Fitting a minibinder to an archaeal Aha1-like domain

The site on this target poses a problem of mixed chemistry. Aromatic and aliphatic side chains lie among charged ones, and a β-strand runs alongside the helices. A binder has to cover the nonpolar surface while leaving polar groups either paired or in water. The target is an archaeal protein containing an Activator of Hsp90 ATPase homologue 1/2-like C-terminal domain.

Target sequence: MSKTFAIEQSYYFKSAPEKVFNALTEPKSLERWFLSKAKLVPKKGGSFSFDWIGGYHMTGNVKRFEPNKTVSFSWTDKLESGKVAKTLASFEVSGKGKGTLLRLHHTGFKDPEHFAECSSRWGYYLTNMKSVLDHRTDLRSKYDW

Starting binder, 63 residues: MEKEFILKVSIKLKKYSKNSKSIKKFVEILKKLAKNPDIDEEIKSIINEWIFILEALLKIKKK

Backbone model:
């Protein structure tokens, strides 16, 4: 069995768990911090179509869905080698004090460069998610990724 | 500041490519954001933690 890598990141939000979860699963909310255009059927097996600023495009399916707790997305990247990499991006939200703890667990990376690049992109976008939800500032309007 | 909740990056990898062009560009962007007066100080603190982590990753030697 090949060695794989896992990204694990956690962020605290001042918003309640429902608002944080909606920011991961509602197309208009995803467009506020993550995407330029989102389509998403919010249920297990539901399809999604994500477009980022800059033209990167991804489609896939929701692999796990527990309202206000968990959502997982099939994650398909085209690497610079031309090879397609399939990973699983999983989010869990839970109450913490008056706010929310968000956990990202993104598994199945086989290439260390791909793992490092994706870790960095999540760092940027999840920091932006906190900036938008907690502070109403979109970092994307200050610089493009 | 709830730093124990903000960032838990897996450092279990013993080796990375220290010359990743994508990560170097990301660090450059983060450094510019960290200096932007329109960005909340809490967010700048998180950005600075990411800069520290990413620069540490870039220093890990490839085998």
């Amino acid at each position: 069995m090949s060695k794989t890598f896992a990204i694990e990141q956690s962020y605290y939000f001042k918003s309640a768990p429902e608002k944080v979860f909606n920011a991961l699963t509602e197309p208009k909310s995803l467009e506020r911090w993550f995407l330029s255009k989102a389509k998403l059927v919010p249920k297990k097996g539901g399809s999604f179509s994500f477009d980022w600023i800059g033209g990167y495009h991804m489609t896939g399916n929701v692999k796990r869905f527990e309202p206000n707790k968990t959502v997982s997305f099939s994650w398909t990247d085209k690497l610079e080698s031309g090879k397609v990499a399939k990973t699983l991006a999983s989010f869990e939200v839970s109450g913490k004090g008056k706010g929310t703890l968000l956990r990202l667990h993104h598994t199945g990376f086989k290439d260390p460069e791909h793992f490092a690049e994706c870790s960095s992109r999540w760092g940027y976008y999840l920091t932006n998610m906190k900036s938008v939800l907690d502070h109403r500032t979109d970092l994307r309007s200050k610089y493009d990724w | 500041m709830e730093k124990e909740f903000i960032l838990k990056v897996s450092i279990k990898l013993k080796k990375y490519s220290k010359n990743s062009k994508s990560i170097k560009k990301f660090v450059e962007i983060l450094k510019k954001l960290a200096k932007n007066p329109d960005i909340d100080e809490e967010i700048k603190s998180i950005i600075n933690e990411w800069i520290f982590i990413l620069e540490a990753l870039l220093k890990i030697k490839k085998k």

All structures and effects here are computed, not measured. Each mutant is compared with the baseline, the best design so far, which it replaces only if it does better.

The first mutant combines Glu42 to Trp with Ile47 to Gln, both in the binder's second helix. Glu42 forms a salt bridge with target Lys130 and hydrogen bonds to His135, while Ile47 grazes target Thr127 and Leu139. The pair is predicted to weaken affinity greatly. The binder adopts a different pose, with Trp42 against target Thr127 and His135 and Gln47 out of steady contact. A bulky ring may suit this polar edge poorly, but either change could be responsible.

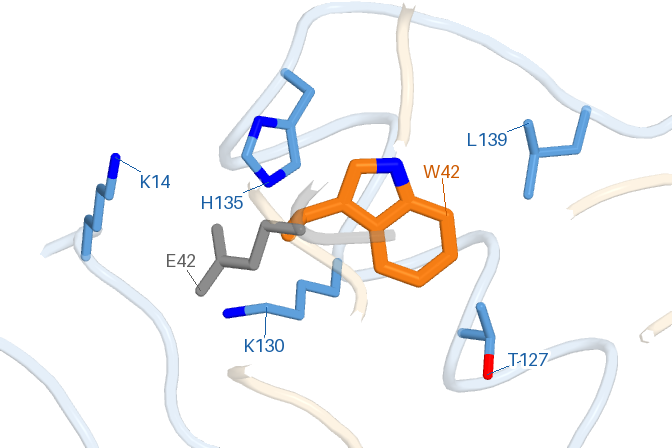
Glu42 to Trp near target Thr127, Lys130 and His135, with the old side chain gray, the new one orange and target residues blue. In every panel, a dashed line is a polar contact in that particular model; the text goes by what most predictions agree on, which may be fewer bonds.

The next mutant pairs Asp40 to Ser with Glu42 to Ile. Asp40, in the loop between the binder's helices, hydrogen bonds to target His135, as Glu42 does. In predicted binding, this is a large step backward. No reliable pose emerges. Removing both acidic partners of the histidine at once may be too much.

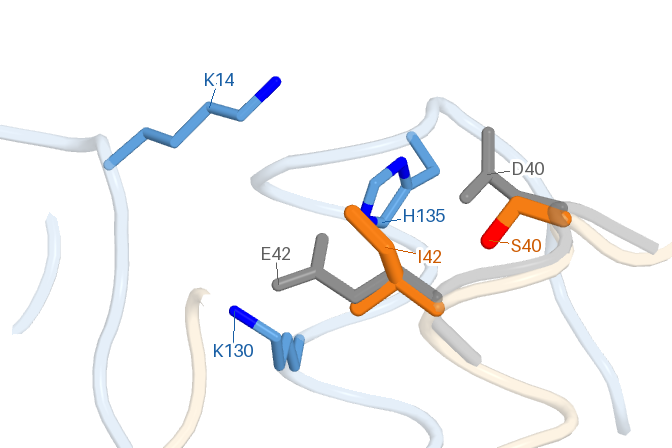
Asp40 to Ser and Glu42 to Ile near target Lys130 and His135.

Ser17 to Pro alters a binder loop residue that has no lasting target contact. This change should make binding tighter. Pro17 rests on target Pro112 and Ala116, and nearby, binder Lys15 reaches target Phe5 and binder Lys21 pairs with target Glu80. The ring probably covers a small nonpolar patch while stiffening the loop. Pro17 joins the baseline.

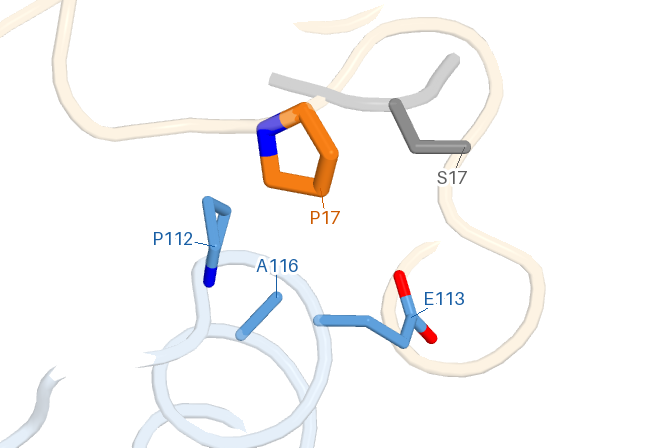
Ser17 to Pro with target Pro112, Glu113 and Ala116.

Phe5 to Lys and Lys8 to Phe alter the binder's N-terminal segment, where Phe5 brushes target Tyr12 and Lys130, and Lys8 brushes the target strand from Glu8 to Ser10. Predicted affinity stays about as it is. Lys5 finds no regular partner and Phe8 lies against target Glu8, apparently trading one marginal contact for another.

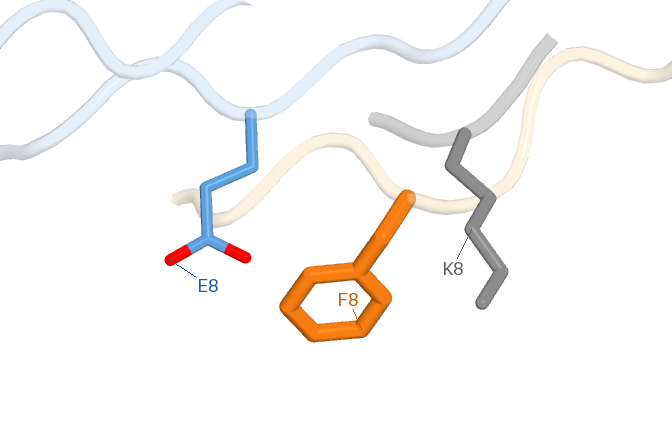
Lys8 to Phe beside target Glu8, with the old binder laid onto the new pose.

Lys21 to Glu reverses the charge of the residue in the binder's first helix that pairs with target Glu80. The model makes this a step backward. Glu21 holds no contact, the pose shifts, and binder Lys15, Tyr16 and Pro17 each lose some packing. A negative charge is probably unwelcome near the target's acidic Glu80 and Glu113.

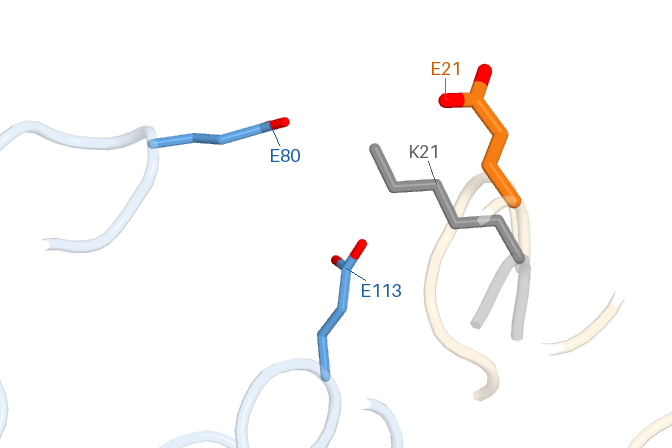
Lys21 to Glu near target Glu80 and Glu113.

Lys15 to Thr comes together with Ile43 to Leu. Lys15 lies on target Phe5, and Ile43 nestles among target Lys130, Ser131, His135 and Leu139. Binding should be weaker. Thr15 only skims the phenylalanine, Leu43 misses target Leu139, and binder Pro17 leaves its patch. Lost nonpolar packing is a plausible cause, at either site or both.

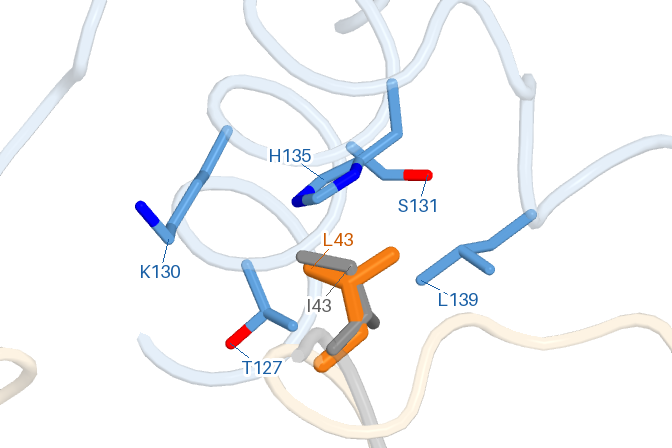
Ile43 to Leu among target Lys130, Ser131, His135 and Leu139.

Lys21 to Ala and Ile43 to Asn alter the partner of target Glu80 and the residue beside target Leu139. Predicted affinity falls sharply, and the model cannot place the binder with confidence. A polar amide in a sheltered position is a likely liability, although its effect is not separated from that of the alanine.

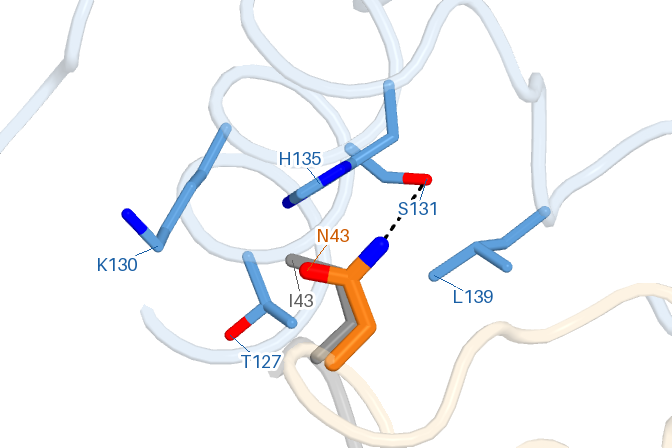
Ile43 to Asn with target Lys130, Ser131, His135 and Leu139.

Lys21 to Gln is combined with Ser22 to Glu. Besides the salt bridge from Lys21, this stretch has Ser22 hydrogen bonding to target Glu113 and touching Glu117. The computed result is neither a gain nor a loss. In a shifted pose, Gln21 is unpaired, and Glu22 pairs with target Arg121 but sits near the like charge of Glu117. These effects may offset one another.

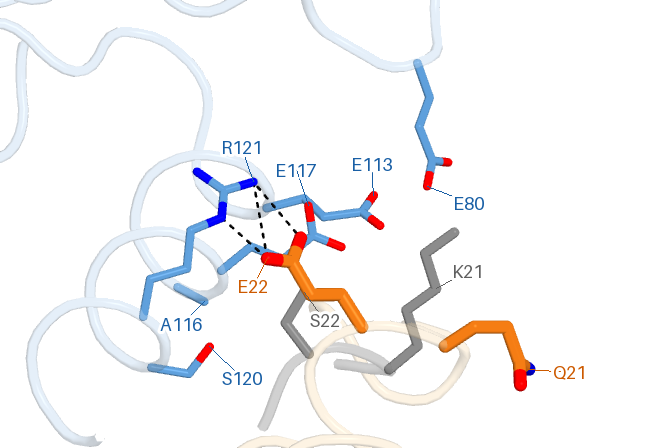
Lys21 to Gln and Ser22 to Glu near target Glu80, Glu113, Glu117 and Arg121.

Ile23 to Met and Asp38 to Glu alter binder residues that respectively touch target Ala116 and pair with target Lys142. Binding should be little different. Both new side chains keep those partners, suggesting room for extra length. The bridge from binder Lys21 to target Glu80 disappears at no evident cost.

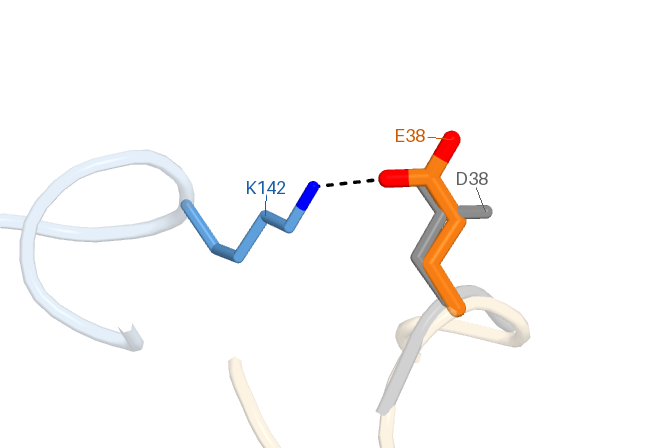
Asp38 to Glu beside target Lys142.

The next mutant carries Ser10 to Lys in the binder's strand and Asn36 to Phe in the loop between its helices. The old residues make only glancing contact, with target Glu8 and Lys142 respectively. The pair is predicted to improve affinity. Lys10 forms a salt bridge and a backbone hydrogen bond with target Glu8, and Phe36 lies against target Lys142. Firmer strand pairing and cover for the lysine's hydrocarbon stem could each contribute. Both changes enter the baseline.

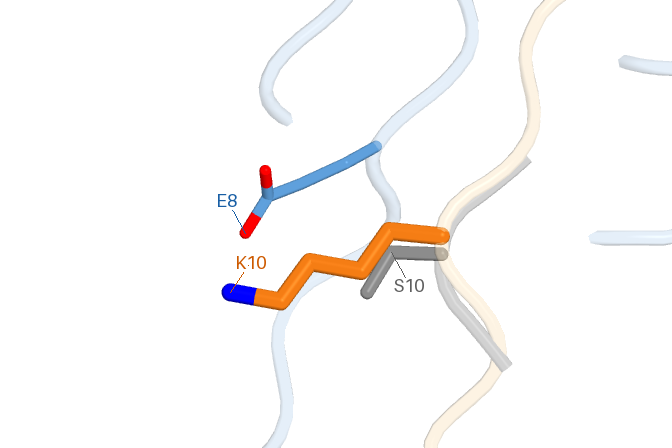
Ser10 to Lys beside target Glu8.

Lys8 to Ile is paired with Lys15 to Pro. Binder Lys8 now shares a backbone hydrogen bond with target Ser10, and Lys15 still lies on target Phe5. The mutant is modelled as level with the baseline. Ile8 loses steady contact, while Pro15 touches both target Phe5 and Phe115, so better loop packing may balance poorer strand pairing.

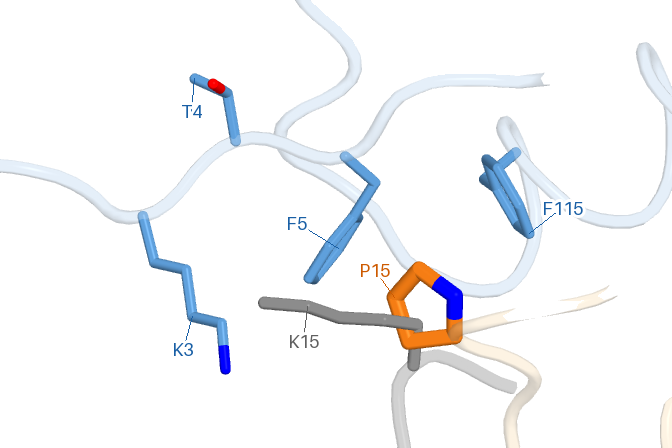
Lys15 to Pro with target Phe5 and Phe115.

Ile46 to Val shortens a residue of the binder's second helix that leans on target Lys130. This should make little difference to binding. Val46 touches target Thr127 and Lys130, and binder Trp50 gains a hydrogen bond to target Tyr11. The extra carbon seems dispensable.

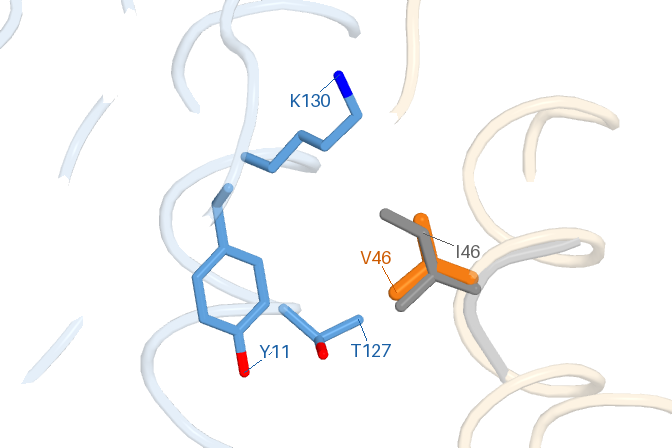
Ile46 to Val with target Tyr11, Thr127 and Lys130.

Phe26 to Tyr adds a hydroxyl to the ring in the binder's first helix that sits against target Ser120, Gly123, Tyr124 and Trp145. Predicted affinity weakens. Tyr26 keeps those neighbors and even hydrogen bonds to the target backbone at Gly123 and Tyr124, but binder Pro17 loses target Ala116 and binder Leu33 loses target Leu139. The new bonds probably fail to repay the cost of burying a hydroxyl and disturbing the fit.

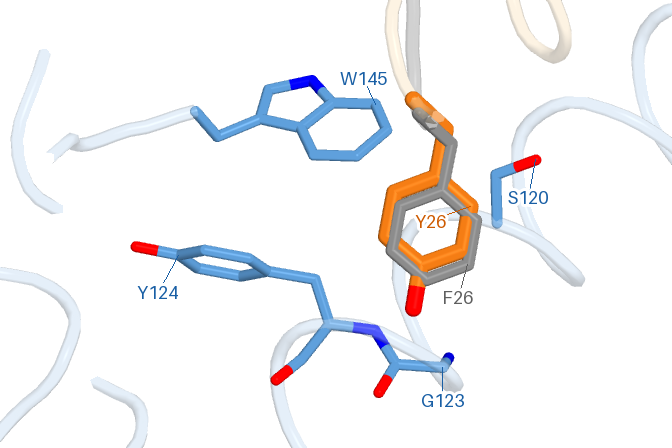
Phe26 to Tyr among target Ser120, Gly123, Tyr124 and Trp145.

Lys15 to Arg comes with Leu33 to Ile. Lys15 covers target Phe5, and Leu33, in the first helix, meets target Tyr124, Leu139 and Tyr143. In predicted binding, this falls far behind the baseline. Arg15 has no stable contact, and Ile33 keeps the tyrosines but loses the target leucine. Charge and hydrophobicity are conserved, so shape is the likely issue, at one position or both.

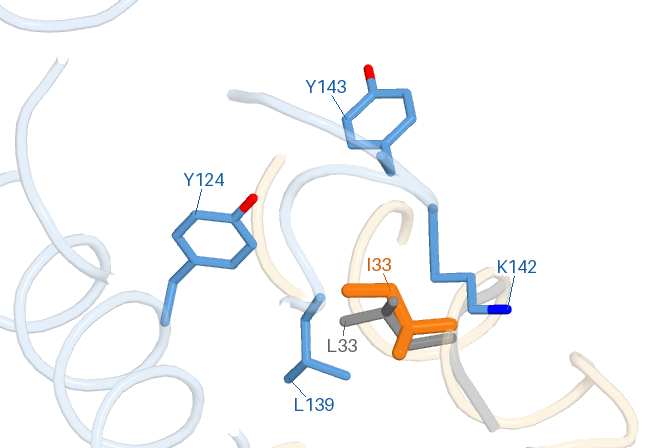
Leu33 to Ile with target Tyr124, Leu139 and Tyr143.

Trp50 to His alters the residue of the second helix that covers target Gln9 and Gly123. Binding should be weaker. His50 still touches the glycine and hydrogen bonds to target Tyr11 and Thr127, but binder Lys8 and Lys10 lose their backbone bonds to the target strand. The larger ring may support the junction between helix packing and strand pairing.

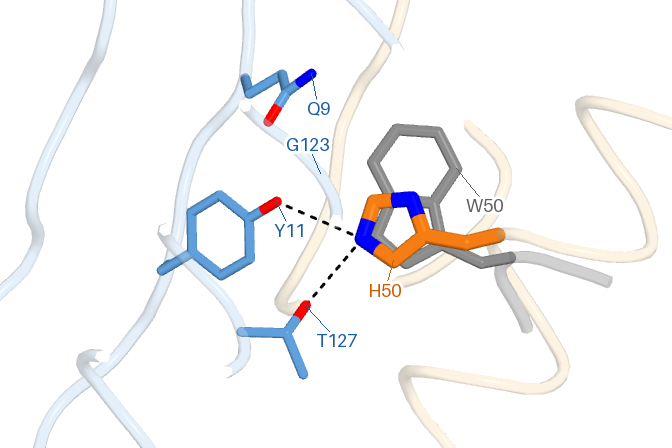
Trp50 to His with target Gln9, Tyr11, Gly123 and Thr127.

Leu33 to Ala, on its own, trims the side chain that meets target Tyr124, Leu139 and Tyr143. It is predicted to reduce affinity. Ala33 scarcely reaches target Tyr124, and binder Ile29 and Lys32 slip off target Tyr143. A methyl group is probably too small to fill this hydrophobic recess.

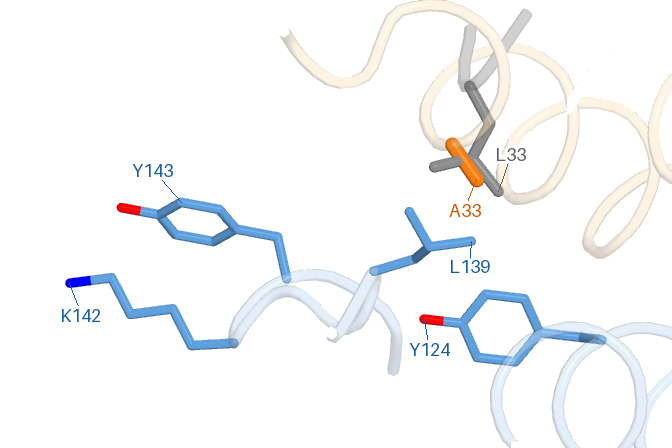
Leu33 to Ala with target Tyr124, Leu139 and Tyr143.

Ile6 to Leu is combined with Lys14 to Glu. The backbone of binder Ile6 hydrogen bonds to target Tyr12, and binder Lys14 sits near the like charge of target Lys3. The prediction is an improvement over the baseline. Leu6 keeps the backbone bond, binder Phe5 settles on target Ser10, and Glu14 makes no steady contact. Relief of repulsion is a reasonable explanation, though the leucine may also help. Both changes are kept.

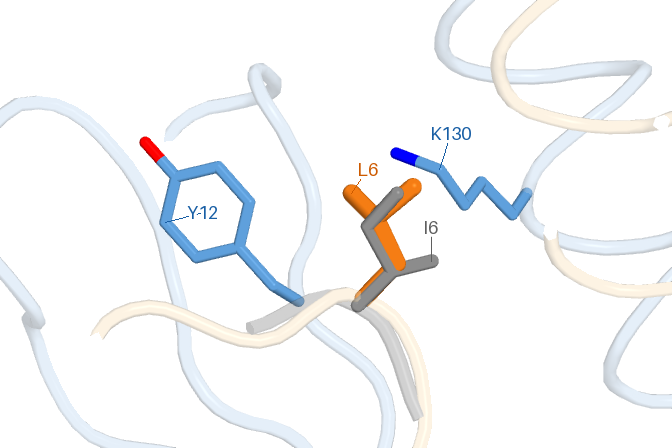
Ile6 to Leu with target Tyr12 and Lys130.

Ser22 to Ala and Glu42 to Ala remove polar groups from the binder. Ser22 hydrogen bonds to target Glu113, while Glu42 pairs with target Lys14 and Lys130 and bonds to His135. Binding should be about the same. Ala22 retains a backbone bond to target Glu113, and Ala42 contributes little contact. The salt bridges of Glu42 may be worth little overall, being exposed and close to target Asp134. The earlier mutants at this position more likely suffered from their larger nonpolar side chains or their accompanying changes.

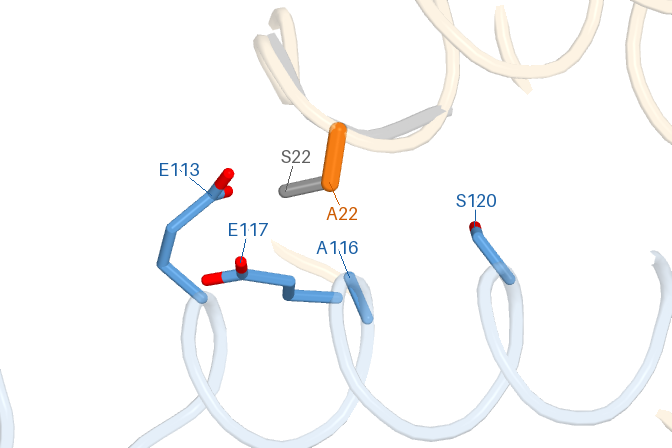
Ser22 to Ala near target Glu113 and Glu117.

Lys32 to Ile and Ile43 to Val alter binder residues that lie, respectively, on target Tyr143 and among target Lys130, Ser131, His135 and Leu139. Predicted affinity is essentially unchanged. Ile32 stays on the tyrosine, Val43 keeps only target Ser131, and binder Lys25 gains a hydrogen bond to target Tyr143. The contacts do not explain why valine is tolerated here when the leucine mutant fared worse.

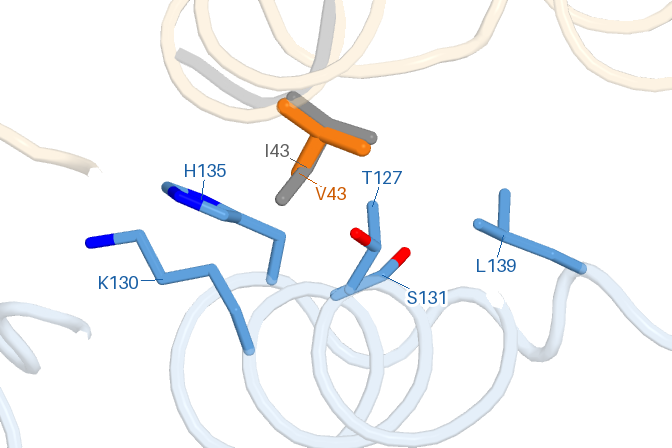
Ile43 to Val among target Lys130, Ser131, His135 and Leu139.

The best design carries Ile6 to Leu, Ser10 to Lys, Lys14 to Glu, Ser17 to Pro and Asn36 to Phe. Its interface is modelled with confidence, and it is predicted to bind far better than the starting binder.

Final sequence: MEKEFLLKVKIKLEKYPKNSKSIKKFVEILKKLAKFPDIDEEIKSIINEWIFILEALLKIKKK

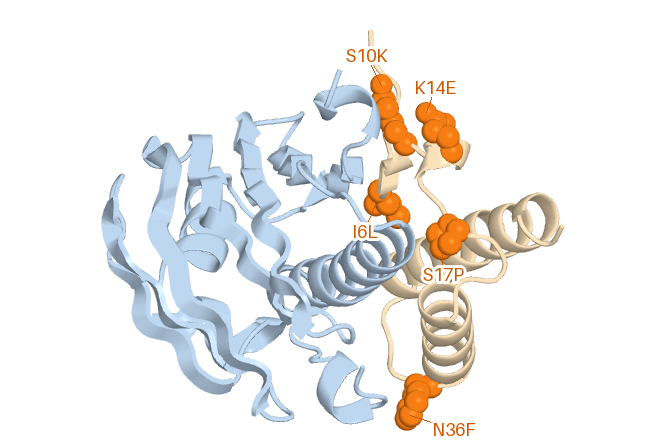
The final complex, with the target pale blue, the binder pale orange and the side chains that differ from the start as orange spheres.

The predictions favor a binder with a well-fitted nonpolar center: Phe26 against target Tyr124 and Trp145, Leu33 between target Tyr124, Leu139 and Tyr143, and Trp50 over target Gln9 and Gly123. Binder position 43 appears to suit Ile or Val, and Pro17 suits target Pro112 and Ala116. Binder positions 6, 8 and 10 pair by their backbones with the target strand. At the margins, the favored design sets Lys10 beside target Glu8, Phe36 and an acidic residue 38 beside target Lys142, and Asp40 beside target His135, and it has no positive charge at binder position 14.

The predictions argue against a hydroxyl on the ring at binder position 26, small replacements at 33 or 50, and an acid at 21. Less certainly, since these came in pairs, they disfavor Thr or Arg at 15, Ile at 33, Trp or Ile at 42, and Leu or Asn at 43. Several exposed salt bridges appear expendable, and added hydrogen bonds do not seem to make up for disturbed packing.